How can a binder cover a surface where oily side chains lie right beside charged ones? Burying the former is usually favorable, while taking water from the latter has a cost unless a polar partner replaces it. That is the problem at this site, formed largely by beta strands, on a C-type lysozyme inhibitor domain-containing protein from Snodgrassella.

The target sequence is: MKKLLLLFLFGFSFQYSFGEEFKCLLENGKTVDLKINQNTVKYAYGKPNDLELVFSMAKSKLEFYRRDADNSMLMRLPYGGVYYEFGGDNKGPFLQIKNKKGRITFKSYCAD

The starting binder is a nanobody (VHH): QLQLVESGGGLVQAGGSLRLSCTASGSVNYMGWFRQGPGKEREFVAVISWSSGNTYYVDSVKGRFTISRDNAKNTLYLQMNSLKSEDTAVYYCAAGFRLFFLLDYWGKGTRVTVSS

Modelled complex:
Amino acid sequence: MKKLLLLFLFGFSFQYSFGEEFKCLLENGKTVDLKINQNTVKYAYGKPNDLELVFSMAKSKLEFYRRDADNSMLMRLPYGGVYYEFGGDNKGPFLQIKNKKGRITFKSYCAD
Amino acid sequence: QLQLVESGGGLVQAGGSLRLSCTASGSVNYMGWFRQGPGKEREFVAVISWSSGNTYYVDSVKGRFTISRDNAKNTLYLQMNSLKSEDTAVYYCAAGFRLFFLLDYWGKGTRVTVSS
Repeated sequence: MKKLLLLFLFGFSFQYSFGEEFKCLLENGKTVDLKINQNTVKYAYGKPNDLELVFSMAKSKLEFYRRDADNSMLMRLPYGGVYYEFGGDNKGPFLQIKNKKGRITFKSYCAD
Repeated sequence: QLQLVESGGGLVQAGGSLRLSCTASGSVNYMGWFRQGPGKEREFVAVISWSSGNTYYVDSVKGRFTISRDNAKNTLYLQMNSLKSEDTAVYYCAAGFRLFFLLDYWGKGTRVTVSS
């Protein structure tokens, strides 16, 4: 990306920050799209022209923790009374949903 | 095969500072730090995207630790200020390619001891 705003004319710059994007086709046939910039996380789930769930939150609300058994890391988005968790293991990246009691109620891997 | 070599660990008094380094032998997309204290599970400390410079920290180190990178030297840093005894741990450098929350490659670690 290029800052091509003519900064020399106004002596003023905004630091243009590139975000991270994680997008995959899940094995259940739906797409998950996670976009993270400096301040905001945006989550979108469903088919491209028929999204089922879209939400945003402050990036500061992301939680990271490590699962003991397999050296993996989970990234957690608390929303709507449940946890949307992104992780990976030897089968690849996945999305899972965990309820308040800690039970996984949904899990799907990215399809290549 | 990607290799990660940490350095900079040592003994330091509480309130002091220390800077850790980790050099990668090849290209990476994400690098970060984890730590394991005595009798504890390994925990996330910080991660940085190599291309964007976006950073993520565990709450307990925010405002005290700064993760950074030097693309030209292929080196990751962790500046640790206002150190506490709770920061005593083996610090591990980690790296990955696909996802900033999935770091598959690990260094051997460098020990940090914070004395009272």

Nothing here is measured, and both the structures and the effects on binding are a model's predictions. Residues are numbered sequentially along each chain, without an antibody numbering scheme. All substitutions are in the binder, and each mutant is compared with the parent sequence, meaning the best design so far.

## L99F

Binder L99 rests against target F22 and P93. What happens when L99F puts an aromatic ring there?

Predicted affinity increases greatly, and this mutant becomes the parent sequence. F99 leaves target P93 and lies against E20, E21, F22, I36 and M75, while binder R98 gains contact with target F22 and a hydrogen bond to the K23 backbone. A few contacts elsewhere are lost, but the flat ring probably fills a recess that leucine leaves empty.

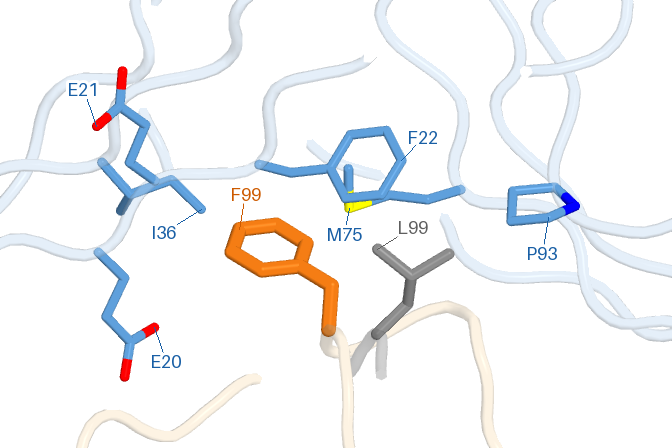
L99F is shown with the old side chain in gray, the new one in orange, and target E20, E21, F22, I36, M75 and P93 in blue. The close-ups each come from a single predicted structure, whose polar contacts are dashed; a bond that most other predictions lack is treated as absent in the text.

## F99Y

With binder F99 among target E20, E21, F22, I36 and M75, what does the extra hydroxyl of F99Y do?

The mutant ranks lower and is dropped. The pose shifts, Y99 touches only target F22 and P93, and binder R98 loses its new contacts. The recess may lack room or a partner for the hydroxyl.

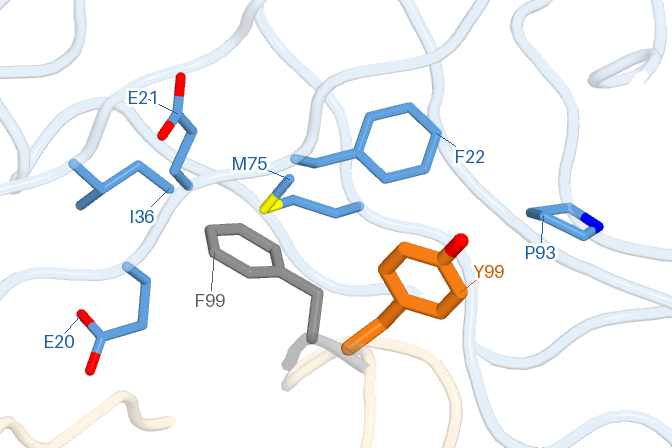
F99Y is shown with target E20, E21, F22, I36, M75 and P93.

## T55A+Y56F

Binder T55 now only grazes target K59, while Y56 lies against target K59, L62 and F64. How does T55A+Y56F, which takes a hydroxyl from each, fare?

The pair is predicted to be beneficial and joins L99F in the parent sequence. A55 remains marginal, while F56 keeps the tyrosine's contacts and adds target I36. A nonpolar ring plausibly suits this mostly oily patch, although neither substitution is tested alone.

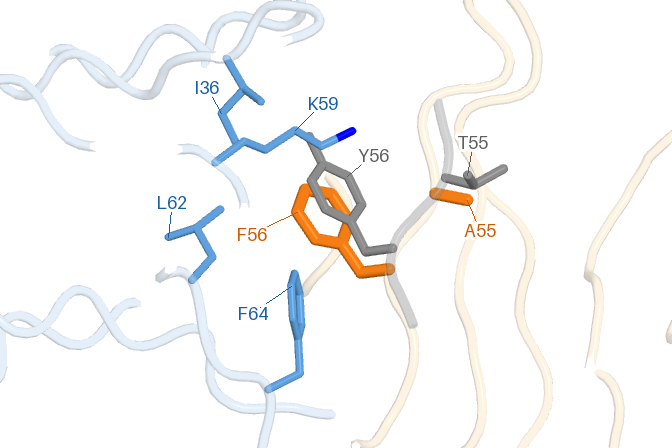
T55A+Y56F appears beside target I36, K59, L62 and F64.

## F99Y alongside A55 and F56

Binder F99 now reaches target L34 as well as E20, E21, F22, I36 and M75. Does F99Y behave differently in this setting?

The predicted effect is again negative, this time strongly, so F99 stays. Y99 retreats to target F22 and P93, much like the original leucine. A new hydrogen bond from binder K62 to the backbone of target S60 apparently cannot compensate.

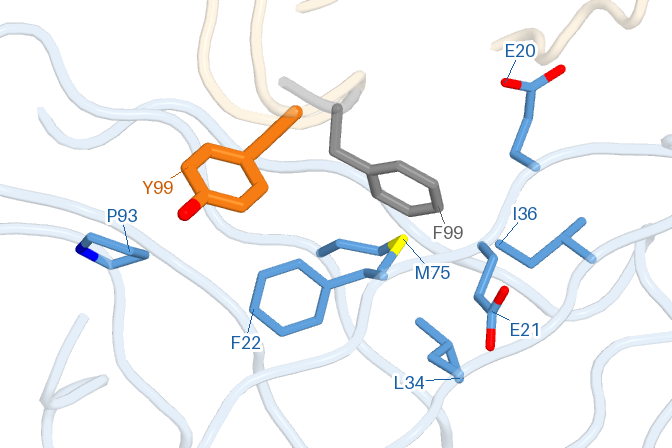
F99Y is drawn among target E20, E21, F22, L34, I36, M75 and P93.

## S52H+F56V+L103H

Binder S52 hydrogen-bonds to target E20, F56 covers target I36, K59, L62 and F64, and L103 brushes target M73. What should we expect of S52H+F56V+L103H?

It ranks far lower and is set aside. The model cannot place this binder reliably, so there are no new contacts to interpret. Valine may cover too little of the patch, but either histidine could also contribute.

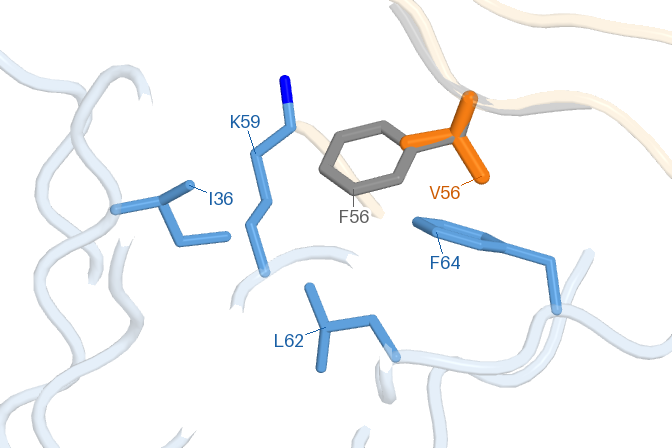
F56V is laid onto the parent's pose beside target I36, K59, L62 and F64.

## S52T+R98K+F99Y

Binder S52 bonds to target E20, R98 meets target F22 and the K23 backbone, and F99 occupies its recess. How do the conservative changes in S52T+R98K+F99Y add up?

Together they are predicted to destabilize the complex severely, and none is kept. T52 retains the bond to target E20 and adds F18, but K98 merely skims target D112, and Y99 again settles on target F22 and P93. F99Y alone is costly in this parent, so it could account for the loss.

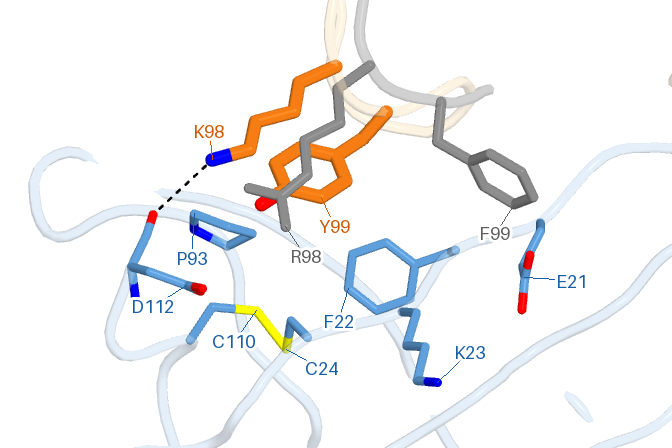
R98K+F99Y is shown near target E21, F22, K23, C24, P93, C110 and D112.

## S49R+F56Q+L103N

Binder S49 hydrogen-bonds to target E20, F56 sits on the patch around target L62 and F64, and L103 lightly meets target M73. Where does the more polar S49R+F56Q+L103N rank?

It ranks far below the parent sequence, which stands. No trustworthy arrangement of the complex emerges. Arginine might be too bulky for the serine's place, and glutamine might suit the oily patch poorly, but the effects cannot be separated.

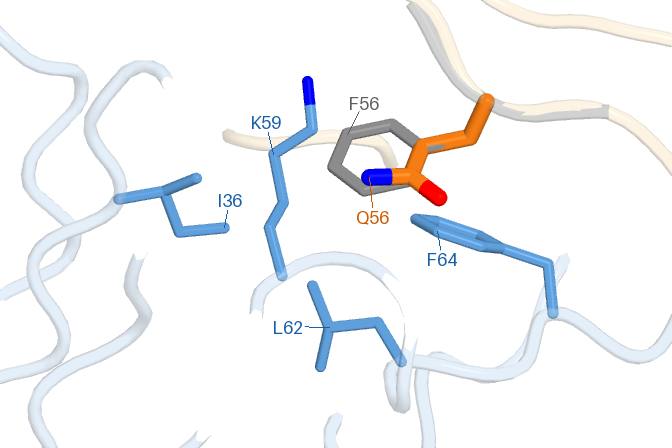
F56Q is overlaid on the parent's pose with target I36, K59, L62 and F64.

## F56R+F100L

Binder F56 and F100 both touch target I36 and F64, with the former also on K59 and L62 and the latter on E20. What follows when F56R+F100L replaces both rings?

Predicted affinity decreases sharply, and the mutant is discarded. Its pose is uncertain. A positive charge on an oily patch beside target K59 is a plausible cause, though this pair alone cannot establish that.

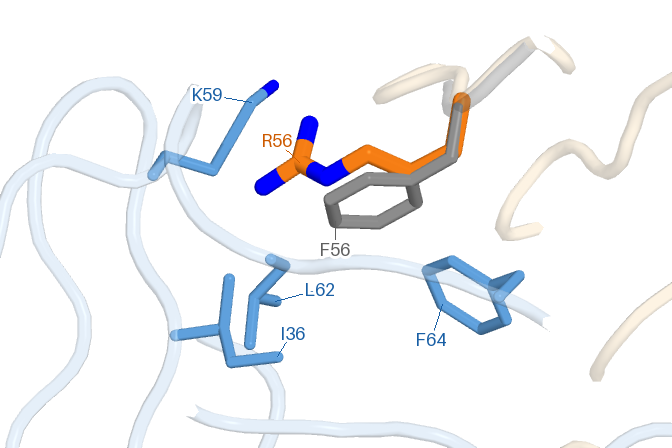
F56R is superimposed on the parent's pose near target I36, K59, L62 and F64.

## S52R+F101D

Binder S52 bonds to target E20, and F101 lies against target F22, M75, F86 and G87. What do the charges of S52R+F101D bring?

They are predicted to be highly deleterious and are not retained. The model finds no dependable pose. Burying aspartate among nonpolar residues would probably be expensive, but the arginine may share the blame.

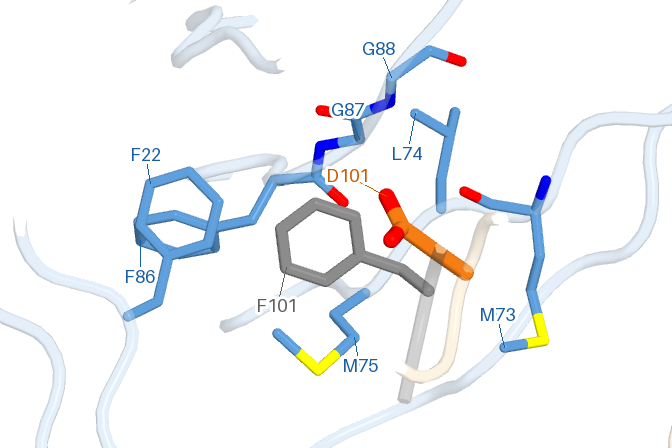
F101D is shown with target F22, M73, L74, M75, F86, G87 and G88.

## F99E

The ring of binder F99 touches target E20 and E21 along with the nonpolar F22, L34, I36 and M75. How does this mixed setting receive F99E?

The mutant ranks much lower, leaving the parent sequence in place. E99 keeps only target F22. A carboxylate is costly to strip of water, and the target's glutamates probably repel it.

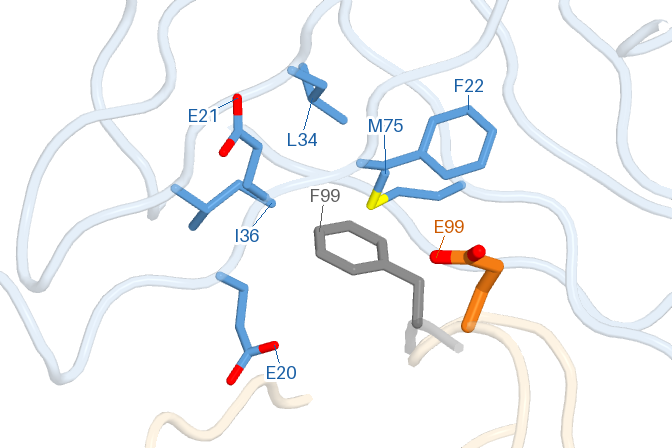
F99E appears with target E20, E21, F22, L34, I36 and M75.

## F99W

Binder F99 spans the recess from target E20 to M75. What does the larger aromatic surface of F99W do there?

Its predicted effect is strongly negative, and phenylalanine remains. W99 contacts only target F22 and P93, as leucine and tyrosine do. The recess seems to select for shape, with tryptophan too large to enter.

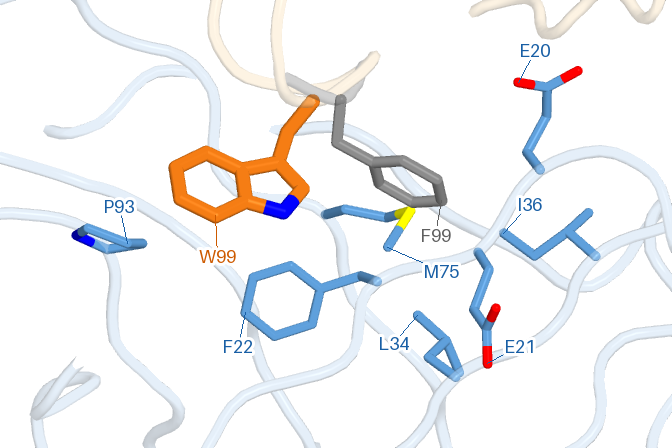
F99W is drawn with target E20, E21, F22, L34, I36, M75 and P93.

## F101Y

Binder F101 rests on target F22, M75, F86 and G87. Is a hydroxyl, added by F101Y, welcome on this ring?

Predicted affinity decreases steeply, so the substitution is dropped. Y101 keeps those neighbors and adds target F64 and M73, so its own contacts do not explain the result. Burying the hydroxyl may be costly, as may changes elsewhere: binder N54 loses a hydrogen bond to target K59, and binder R98 and F99 lose target F22 and E20, respectively.

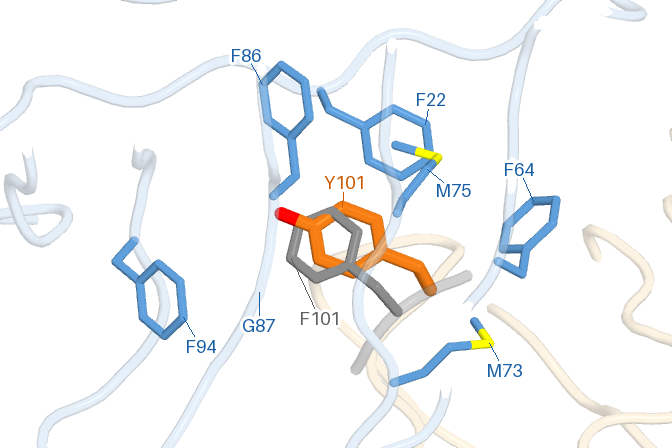
F101Y is shown among target F22, F64, M73, M75, F86, G87 and F94.

## F100L

Binder F100 touches target E20, I36 and F64. What does F100L do by itself?

It is predicted to be about neutral, and the parent sequence keeps F100. L100 holds on to target F64 alone, suggesting that a sizeable nonpolar side chain is enough here. This also points to F56R as the likely source of the loss in F56R+F100L.

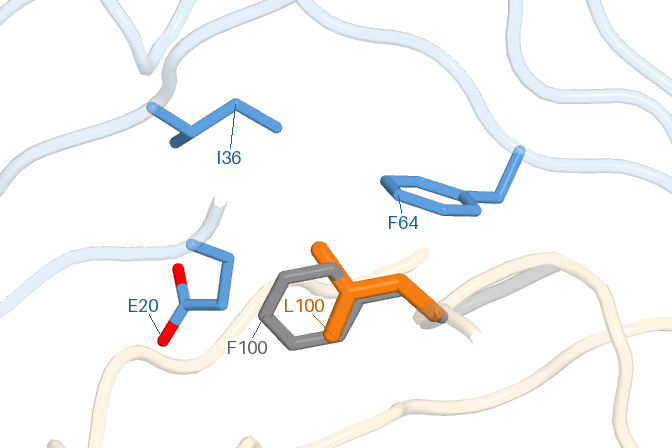
F100L appears beside target E20, I36 and F64.

## S51Y+F100D

Binder S51 makes only glancing contact with target E20, while F100 leans on target E20, I36 and F64. Which way does S51Y+F100D move the ranking?

The mutant ranks far lower and is left behind, with no reliable placement on the target. Aspartate would remove nonpolar surface and put a like charge near target E20, although the added tyrosine could also interfere.

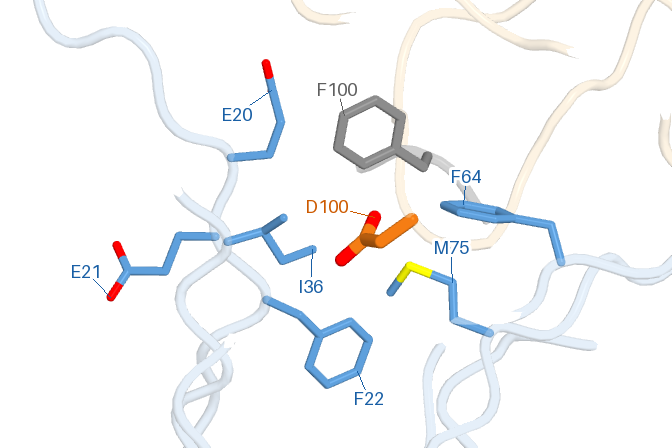
F100D is shown with target E20, E21, F22, I36, F64 and M75.

## N54I+A55D+R98K

Binder N54 hydrogen-bonds to target E20, K59 and the N37 backbone. Binder A55 scarcely reaches target K59, and R98 engages target F22 and the K23 backbone. What is the net effect of N54I+A55D+R98K?

The combination is predicted to stabilize the complex and becomes the parent sequence. I54 lies against target I36, N37, Q38 and K59, and D55 forms a salt bridge and a backbone hydrogen bond with that lysine. Binder K98 has no lasting target contact. The new packing and charge pairing probably outweigh the lost hydrogen bonds, but no single substitution can take the credit.

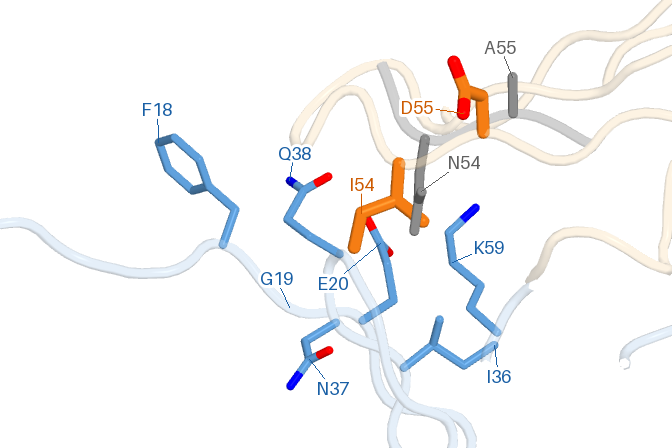
N54I+A55D is drawn with target F18, G19, E20, I36, N37, Q38 and K59.

## F101L

Binder F101 still covers target F22, M75, F86 and G87. Can leucine do the same job in F101L?

The substitution is predicted to be strongly deleterious and is not kept. L101 trades target F22 and G87 for F64 and M73, and binder F99 loses target E20, E21 and I36. The ring at 101 may therefore help to seat the ring at 99.

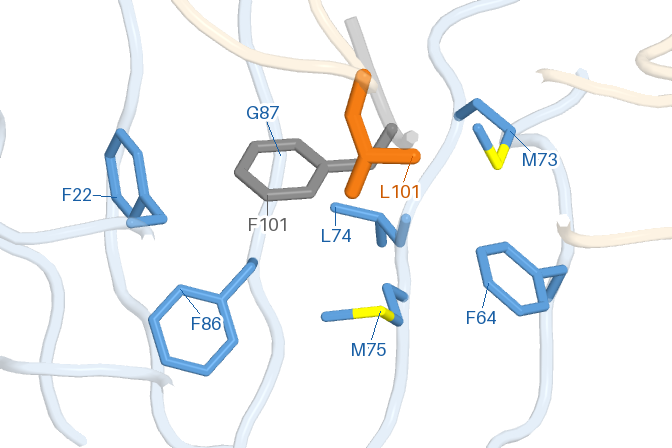
F101L appears among target F22, F64, M73, L74, M75, F86 and G87.

## F99R

Binder F99 touches the acidic target residues E20 and E21, besides F22, I36 and M75. What happens when F99R offers a positive charge?

Predicted affinity decreases greatly, and the parent sequence stands. R99 lies against target F22 and P93 and forms no salt bridge with either glutamate. Filling the recess with a nonpolar ring appears to matter more than matching the nearby charges.

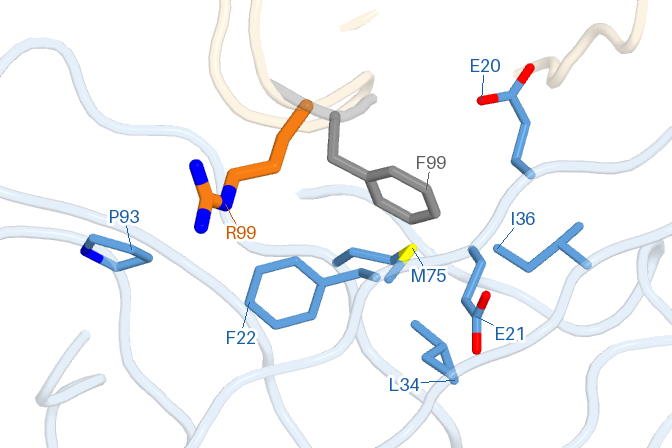
F99R is shown with target E20, E21, F22, L34, I36, M75 and P93.

## F100T

Binder F100 remains against target E20, I36 and F64. How does the smaller, branched side chain of F100T compare?

This mutant ranks much lower and is not adopted. T100 only brushes target G87, while binder F101 loses target F22 and binder L102 loses target P93. Since leucine is tolerated in an earlier parent, threonine is probably too small or too polar to support this loop.

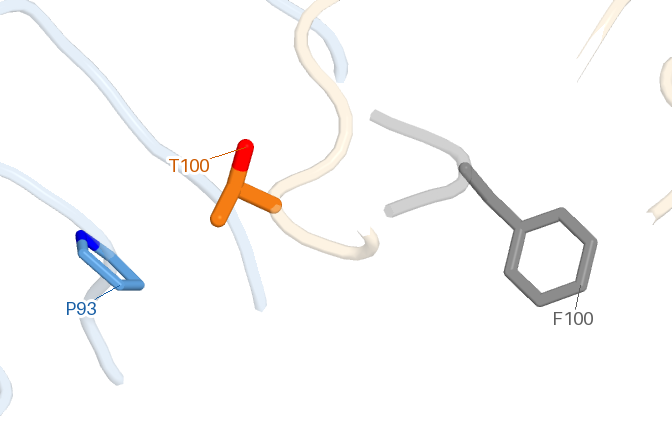
F100T is shown near target P93, with the old binder laid onto the new pose.

## The resulting design

The best design overall is: QLQLVESGGGLVQAGGSLRLSCTASGSVNYMGWFRQGPGKEREFVAVISWSSGIDFYVDSVKGRFTISRDNAKNTLYLQMNSLKSEDTAVYYCAAGFKFFFLLDYWGKGTRVTVSS

It carries N54I+T55D+Y56F+R98K+L99F relative to the starting nanobody and ranks far higher, with a confidently predicted interface.

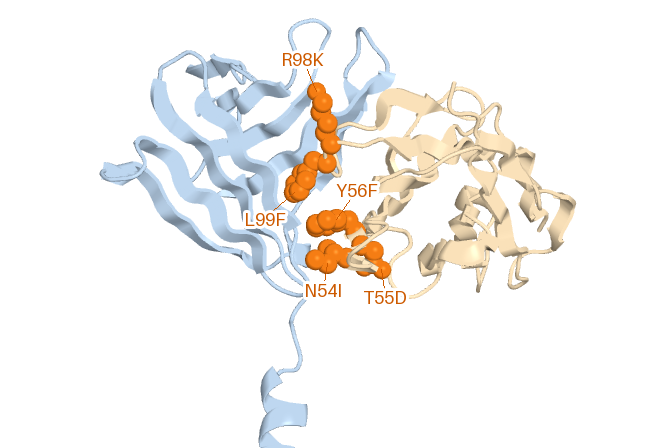
The whole final complex is shown with the target in pale blue, the binder in pale orange, and side chains that differ from the start as orange spheres.

## What this target wants

The predictions favor phenylalanine at binder position 99, against target E20, E21, F22, I36 and M75, and at 101, against target F22, M75, F86 and G87. Every alternative tried at either position ranks lower, even tyrosine and leucine. Binder position 100 is more forgiving, but seems to need a sizeable nonpolar side chain, phenylalanine or leucine, on target F64.

Around target I36 and K59, the favored design has isoleucine at 54, aspartate at 55 to pair with the lysine, and phenylalanine at 56, though this evidence comes from combined substitutions. Binder Y30, S49 and S52 keep their hydrogen bonds to target E20, and binder F34 and F44 cover target M73 and F64 between them.

The predictions argue against charge, a hydroxyl or extra bulk at binder position 99, against a hydroxyl or loss of the ring at 101, and against small polar residues at 100. More tentatively, they disfavor small or polar replacements at 56 and bulky ones at serines 49 and 52. Overall, they favor closely fitting nonpolar side chains on the target's oily strands, with polar partners for its E20 and K59.